Client: A helical phenylalanine, with two more nearby, marks this site on a HigA family addiction module antitoxin. The binder is a nanobody, numbered sequentially along its chain.

Target: MAELANVHPGDVLREEFIAPMGLSLRNVADASDLLRDDSTSLMEGRRPVDADIARRLSQFSGTSVQFWLGLQADYYLEEVQRAQVA

Starting nanobody: QVQLVESGGGSVQAGGSLRLSCAASGNTSSIFAMGWFRQAPGKEREGVAALFNRGVSTYYADSVKGRFTVSLDNAKNTVYLQMNSLKPEDTALYYCAALSISYDSSGRPLKTNVYWGQGTQVTVSA

Modelled complex:
């Protein structure tokens, strides 16, 4: 079964950059100076990616700031579409 | 297409130090993370320390914080684990691992691969 919910930028962080190593996701996020207190809410989809978070994710991942902001925009557009269908 | 070769394992008395090395070769430009894992007899493999994005971020297991240091020599694509104040419970087979990420032309992650070395034994006697 595929994911039941919209894909949040935090899902991408978790699934592409952390989980494949098999490390404790929470401990990696808490130990990273770049992610610190925002990590749990971000990975649970409870915190949007703003410019500051996108910059920090870019520094952590080596991907562009635009990549993370684009994922957030895609998330918002899908949320709007889901609300219109409902 | 990434090969990892560990070295530096051995036997030491408690309180001693060892330095492990992990040299990466092949498609090393795709490596996002490198780290050290260990497995003691009868136990599950656990993460020990890791470097993300060529050292921008580091991770340490609680059991090794303040005693172990992970570092990277970018020119040699080699990750080190300096192990100080060793304890008998640090005895394990230590593995190096690398996470490789490929990207499409727009910069989105496409594929993730994890590569493992053969392991190097660390034995700490009381």
């Amino acid at each position: 079964m595929a994911e039941l919910a919209n894909v949040h930028p935090g899902d991408v962080l978790r699934e592409e950059f952390i989980a494949p190593m098999g490390l404790s996701l929470r401990n990696v996020a808490d130990a990273s100076d770049l992610l610190r207190d925002d990590s749990t809410s971000l990975m649970e989809g409870r915190r949007p990616v703003d410019a500051d978070i996108a910059r920090r994710l870019s520094q952590f991942s080596g991907t562009s700031v635009q990549f993370w902001l684009g994922l957030q925009a895609d998330y918002y557009l899908e949320e709007v579409q889901r609300a219109q269908v409902a | 297409q990434v090969q990892l070769v560990e070295s530096g394992g051995g036997s030491v008395q408690a309180g001693g130090s060892l330095r492990l090395s992990c040299a990466a070769s092949g498609n090393t430009s795709s490596i996002f993370a490198m780290g050290w894992f260990r497995q003691a007899p009868g136990k599950e493999r656990e993460g020990v320390a890791a470097l993300f994005n060529r050292g921008v971020s580091t991770y340490y297991a609680d059991s090794v914080k303040g005693r172990f240091t992970v570092s990277l020599d970018n020119a040699k694509n080699t990750v080190y684990l300096q192990m100080n104040s060793l304890k008998p419970e640090d005895t394990a087979l230590y593995y190096c691992a690398a996470l490789s990420i490929s990207y499409d032309s727009s910069g989105r992650p496409l594929k993730t691969n994890v590569y493992w070395g053969q392991g190097t034994q660390v034995t700490v006697s009381a």

Consultant: That is the target's Phe17, in a largely hydrophobic site that includes Phe60, Phe67, Met21 and Leu23. Every structure and binding effect here, however plausible, is computed rather than measured.

Client: What about Tyr59 to Arg, in the nanobody's CDR2? The tyrosine lies against the target's Leu23, Asn27 and Val28.

Consultant: It underperforms badly in silico, with no reliable pose. A flexible, charged chain probably covers those nonpolar side chains less well than a ring.

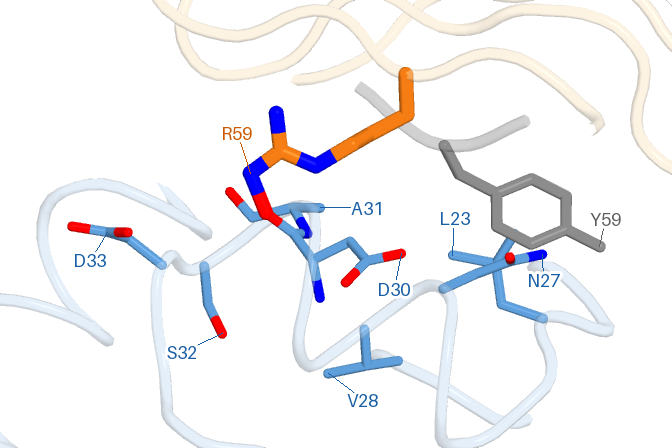
Tyr59 to Arg near the target's Leu23, Asn27 and Val28, with the old side chain gray, the new orange and target residues blue. The close-ups each come from a single predicted structure, whose polar contacts are dashed; some don't hold up in repeat predictions, and the text doesn't count them.

Client: And Met34 to Tyr, in CDR1? It only grazes the target's Met21.

Consultant: That is predicted to be strongly deleterious, and the placement becomes uncertain. This position usually faces the nanobody's core, which tyrosine may disturb.

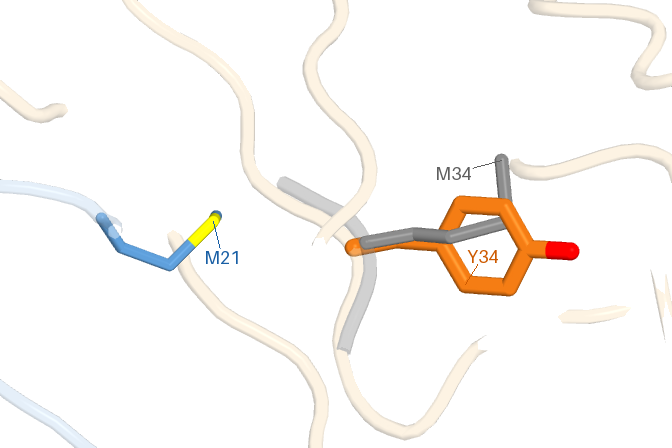
Met34 to Tyr, overlaid on the baseline pose, near the target's Met21.

Client: Take Ile101 to Tyr with Arg108 to Asn. These CDR3 residues touch the target's Phe17 and Phe67, respectively.

Consultant: The mutant underperforms by a wide margin in silico and has no dependable pose. Either mutation could spoil packing against a phenylalanine.

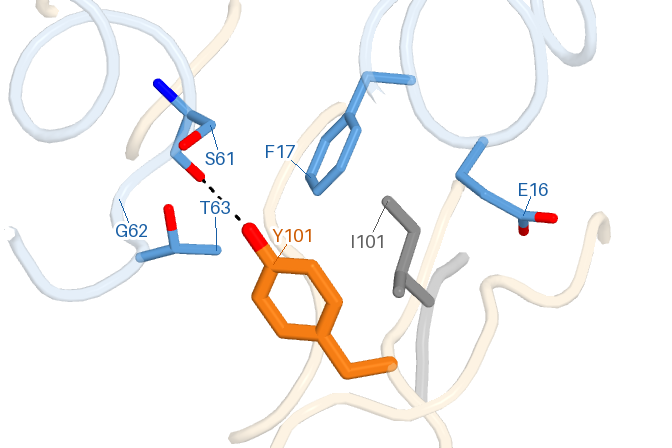
Ile101 to Tyr near the target's Glu16, Phe17 and Thr63.

Client: How about Tyr103 to Lys with Pro109 to His, also in CDR3? The tyrosine meets the target's Thr63, and the proline its Glu16, Phe17 and Phe67.

Consultant: Together they are predicted to be neutral, so the baseline stays. Neither new residue holds a contact, and Arg108 leaves Phe67. The binder's Leu110 takes over Glu16, Phe17 and Phe67, which may compensate.

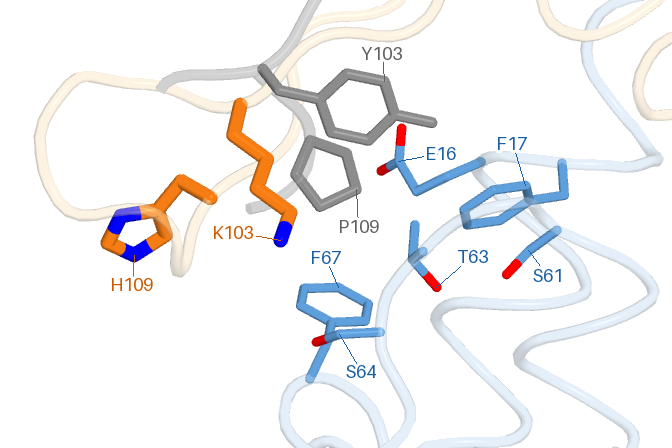
Tyr103 to Lys and Pro109 to His near the target's Glu16, Phe17, Thr63 and Phe67.

Client: What of Gly35 to Tyr, in CDR1, which brushes the target's Met21?

Consultant: It is predicted to be highly deleterious, leaving no credible pose. A ring probably cannot fit the space a glycine occupies here.

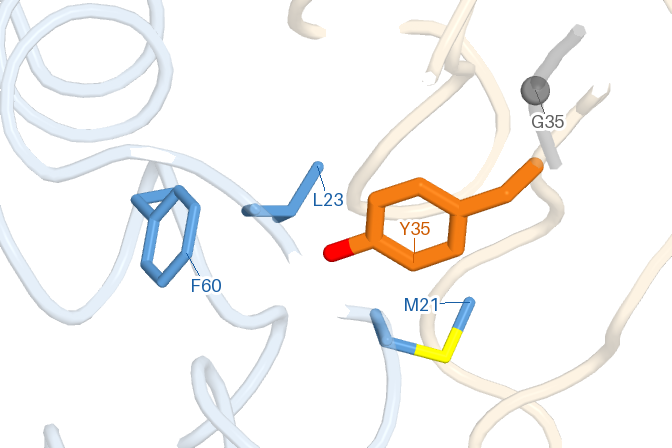
Gly35 to Tyr near the target's Met21, Leu23 and Phe60.

Client: And Thr112 to Val, in CDR3? It lightly touches the target's Glu16 and Pro20.

Consultant: This underperforms severely in silico, and the pose is unresolved. Such faint contacts don't explain it, though the hydroxyl might support the loop's shape.

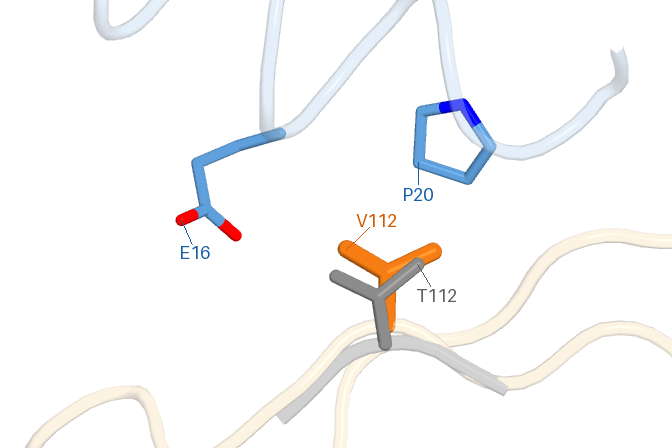
Thr112 to Val, overlaid on the baseline pose, near the target's Glu16 and Pro20.

Client: Consider Ala97 to Leu, at the base of CDR3, just within reach of the target's Met21.

Consultant: The predicted effect is neutral, and it isn't kept. Leucine packs against Met21, as do the binder's Ala33 and Ala50. However, its Phe32 loses the target's Phe60 and Ser61, and its Phe37 trades Leu23 for Gly22, so gains and losses may cancel.

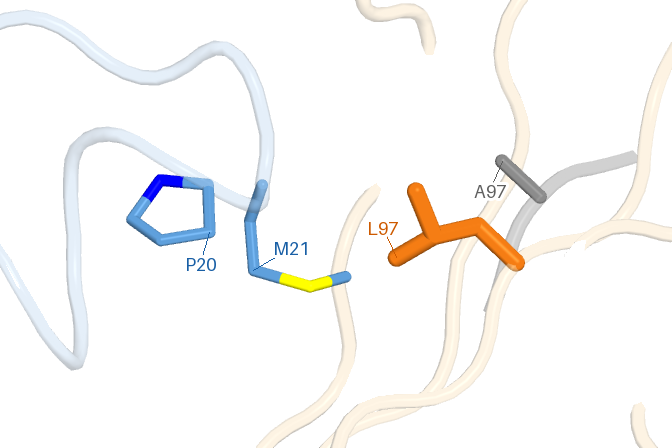
Ala97 to Leu beside the target's Pro20 and Met21.

Client: What about Phe32 to Lys, in CDR1? It rests against the target's Phe17, Phe60 and Ser61.

Consultant: The mutant falls far short of the baseline in silico, without a trustworthy pose. Lysine presumably breaks up an aromatic cluster and puts charge among nonpolar rings.

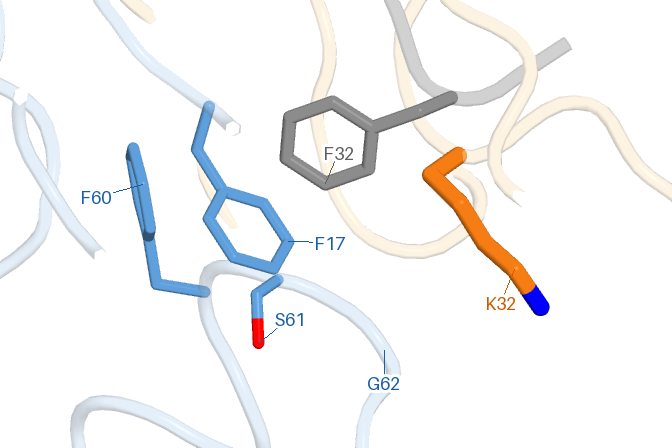
Phe32 to Lys near the target's Phe17, Phe60 and Ser61.

Client: And Thr58 to Pro in CDR2 with Gly107 to Asn in CDR3? They skim the target's Ala31 and Phe67, respectively.

Consultant: The pair is predicted to be very deleterious, with no settled placement. Adding proline and removing glycine both restrict the backbone, so either might distort its loop.

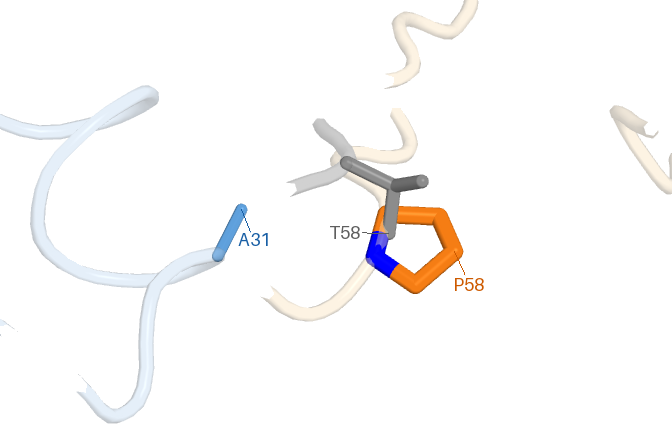
Thr58 to Pro near the target's Ala31.

Client: How does Leu99 to Gln fare? This CDR3 leucine contacts the target's Phe17, Pro20 and Met21.

Consultant: It outperforms in silico and becomes the baseline. Glutamine still packs against Pro20 and Met21 while hydrogen bonding to the backbone of Glu16 and Phe17, and the binder's Val114 gains Met21. Its amide probably satisfies carbonyls exposed near the helix end, which leucine cannot do.

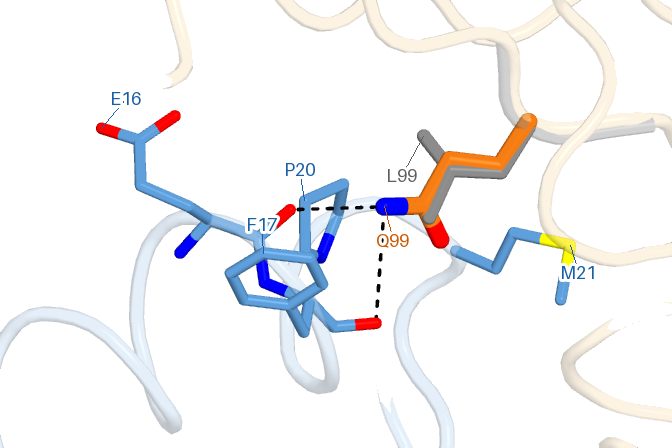
Leu99 to Gln beside the target's Glu16, Phe17, Pro20 and Met21.

Client: With Gln99 in place, what about Tyr59 to Arg? The tyrosine still covers the target's Leu23, Asn27 and Val28.

Consultant: Again it underperforms heavily in silico, with no reliable pose. Gln99 apparently cannot offset losing that ring.

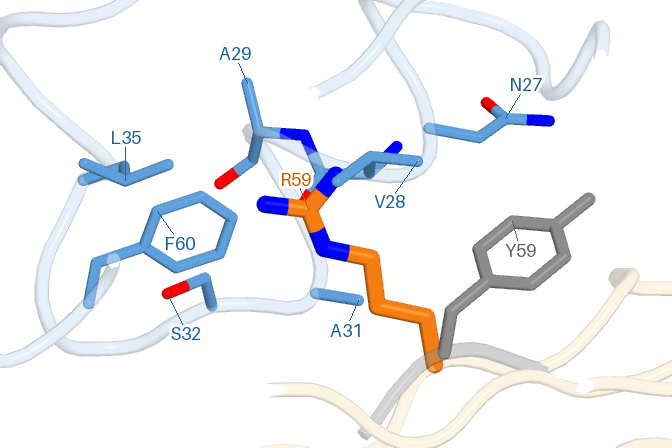
Tyr59 to Arg, overlaid on the baseline pose, near the target's Asn27, Val28 and Ala31.

Client: Suppose Tyr59 to Glu, at that same patch, accompanies Ala33 to Leu, a CDR1 position at the fringe of the target's Met21.

Consultant: That is predicted to be strongly deleterious, and no convincing pose emerges. Glutamate may suit the patch no better than arginine, but crowding by leucine could also be responsible.

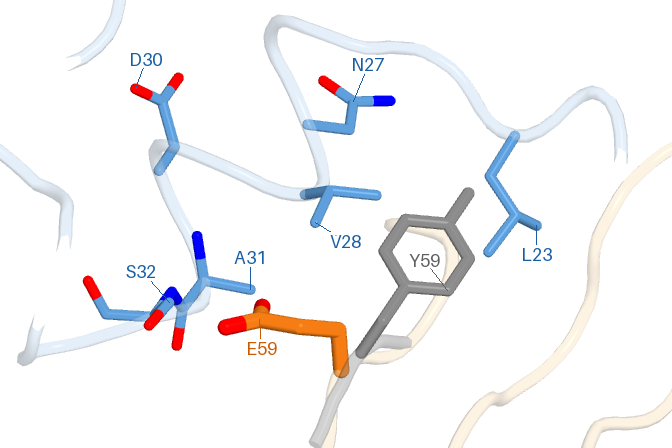
Tyr59 to Glu, overlaid on the baseline pose, near the target's Leu23, Asn27 and Val28.

Client: And Ser102 to Tyr, in CDR3, where serine has no lasting target contact?

Consultant: It is predicted to be neutral and isn't adopted. Tyrosine finds no steady contact either, so the position probably faces away.

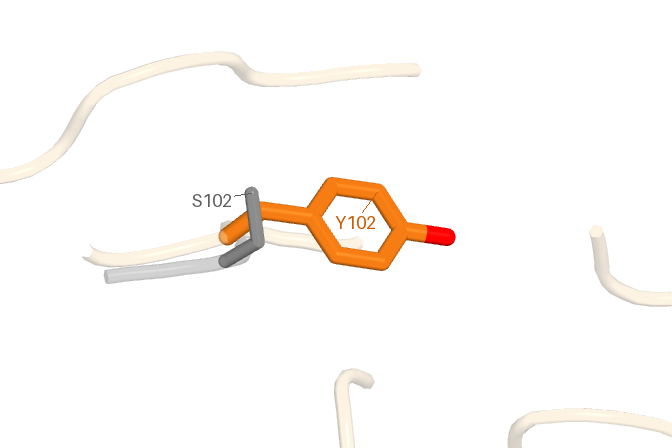
Ser102 to Tyr, with no target residue close enough to draw.

Client: What about Arg108 to Lys, where arginine leans on the target's Phe67?

Consultant: It matches the baseline in silico without replacing it. Lysine keeps that contact, suggesting either long, positive side chain can lie along the ring.

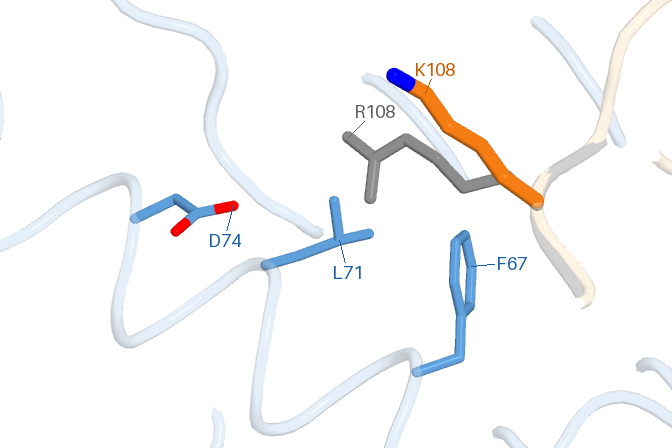
Arg108 to Lys near the target's Phe67, Leu71 and Asp74.

Client: Take Ala97 to Trp, where alanine scarcely reaches the target's Met21.

Consultant: This underperforms in silico. Tryptophan packs against Met21, as do the binder's Phe32 and Phe52, but its Phe37 and Gln99 lose that contact, and its Ser57 no longer hydrogen bonds to the target's Ser32. There seems to be room for leucine, while tryptophan displaces useful neighbors.

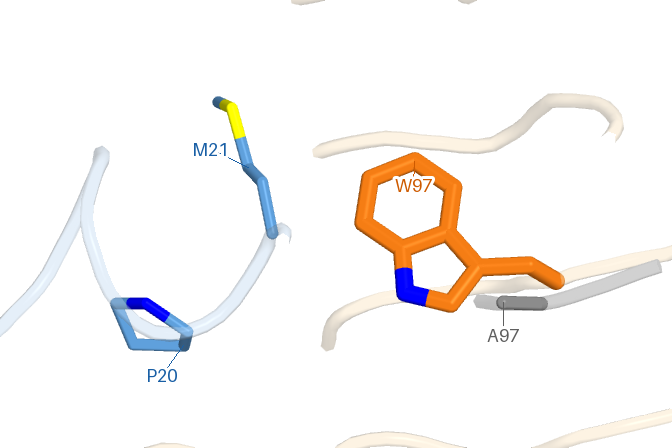
Ala97 to Trp beside the target's Pro20 and Met21.

Client: And Ala50 to Ile in CDR2 with Lys111 to Asp in CDR3? The alanine grazes the target's Met21 and Leu23, while the lysine has no steady partner.

Consultant: The pair is predicted to be beneficial and becomes the baseline. Isoleucine takes over Leu23 from the binder's Phe52 and Tyr59, while its Asn53 stops packing against the target's Phe60. Isoleucine may fill a gap, but Asp111, despite making no stable contact, could contribute through charge or loop shape.

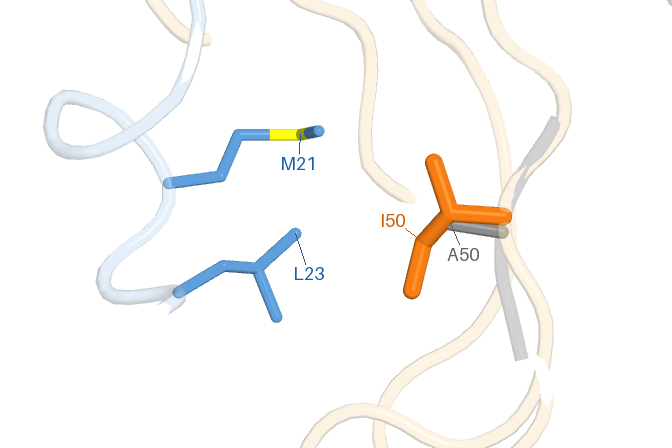
Ala50 to Ile beside the target's Met21 and Leu23.

Client: What of Asn53 to Leu with Tyr59 to Ser, both in CDR2? The asparagine hydrogen bonds to the backbone of the target's Gln59, and the tyrosine now touches its Asn27 and Val28.

Consultant: The mutant underperforms in silico, and the pose shifts. Leu53 holds no contact, while Ser59 hydrogen bonds to the target's Asn27 and Asp30. The binder's Phe52 moves from Val28 to Leu23, Asn27 and Ala31, its Phe37 leaves Leu23, and its Ser57 loses the bond to Ser32. The new bonds apparently don't repay the losses, though neither mutation can be blamed alone.

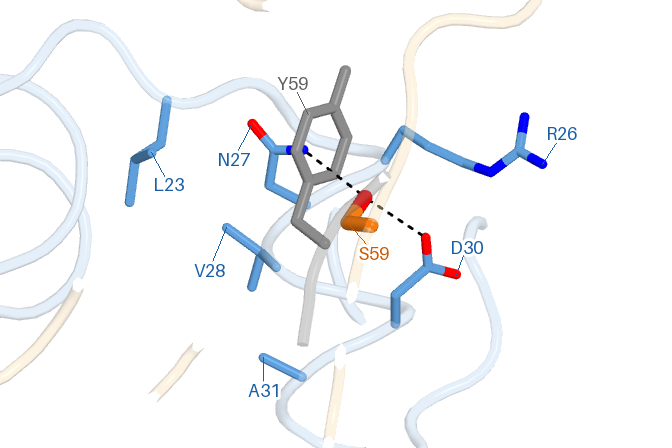
Tyr59 to Ser near the target's Asn27, Val28 and Asp30.

Client: Which design is best overall?

Consultant: The one carrying Leu99 to Gln, Ala50 to Ile and Lys111 to Asp. It far outperforms the start in silico, with moderate confidence in its predicted interface.

Its sequence: QVQLVESGGGSVQAGGSLRLSCAASGNTSSIFAMGWFRQAPGKEREGVAILFNRGVSTYYADSVKGRFTVSLDNAKNTVYLQMNSLKPEDTALYYCAAQSISYDSSGRPLDTNVYWGQGTQVTVSA

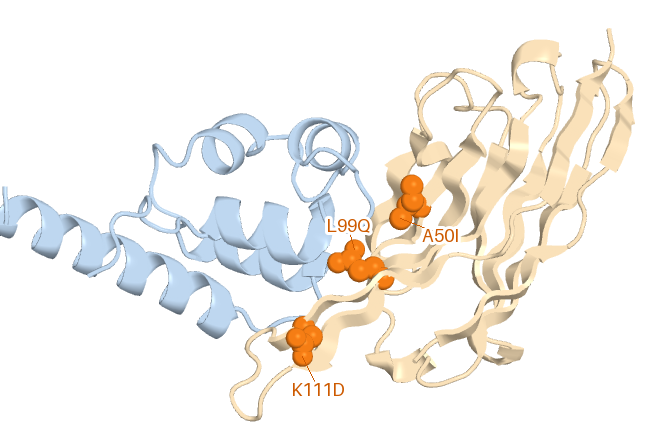
The final complex, with the target pale blue, the binder pale orange and side chains that differ from the start as orange spheres.

Client: So what does this target want from a binder?

Consultant: The predictions favor hydrophobic cover with well-placed hydrogen bonds. On the binder, that means aromatic rings at position 32, against Phe17 and Phe60, and at 59, against Asn27 and Val28. Phe37, Phe52, Ile101 and Val114 supply further packing, and Ile50, favored alongside Asp111, covers Leu23. Glutamine at 99 reaches the target's backbone while keeping its packing, and Asn53 and Ser57 provide the other hydrogen bonds.

The predictions tolerate tyrosine at 102, lysine at 108 and leucine at 97. They disfavor charge in place of Phe32 or Tyr59, bulky rings at 34, 35 or 97, and valine at 112, even though those last four positions start out hardly touching the target.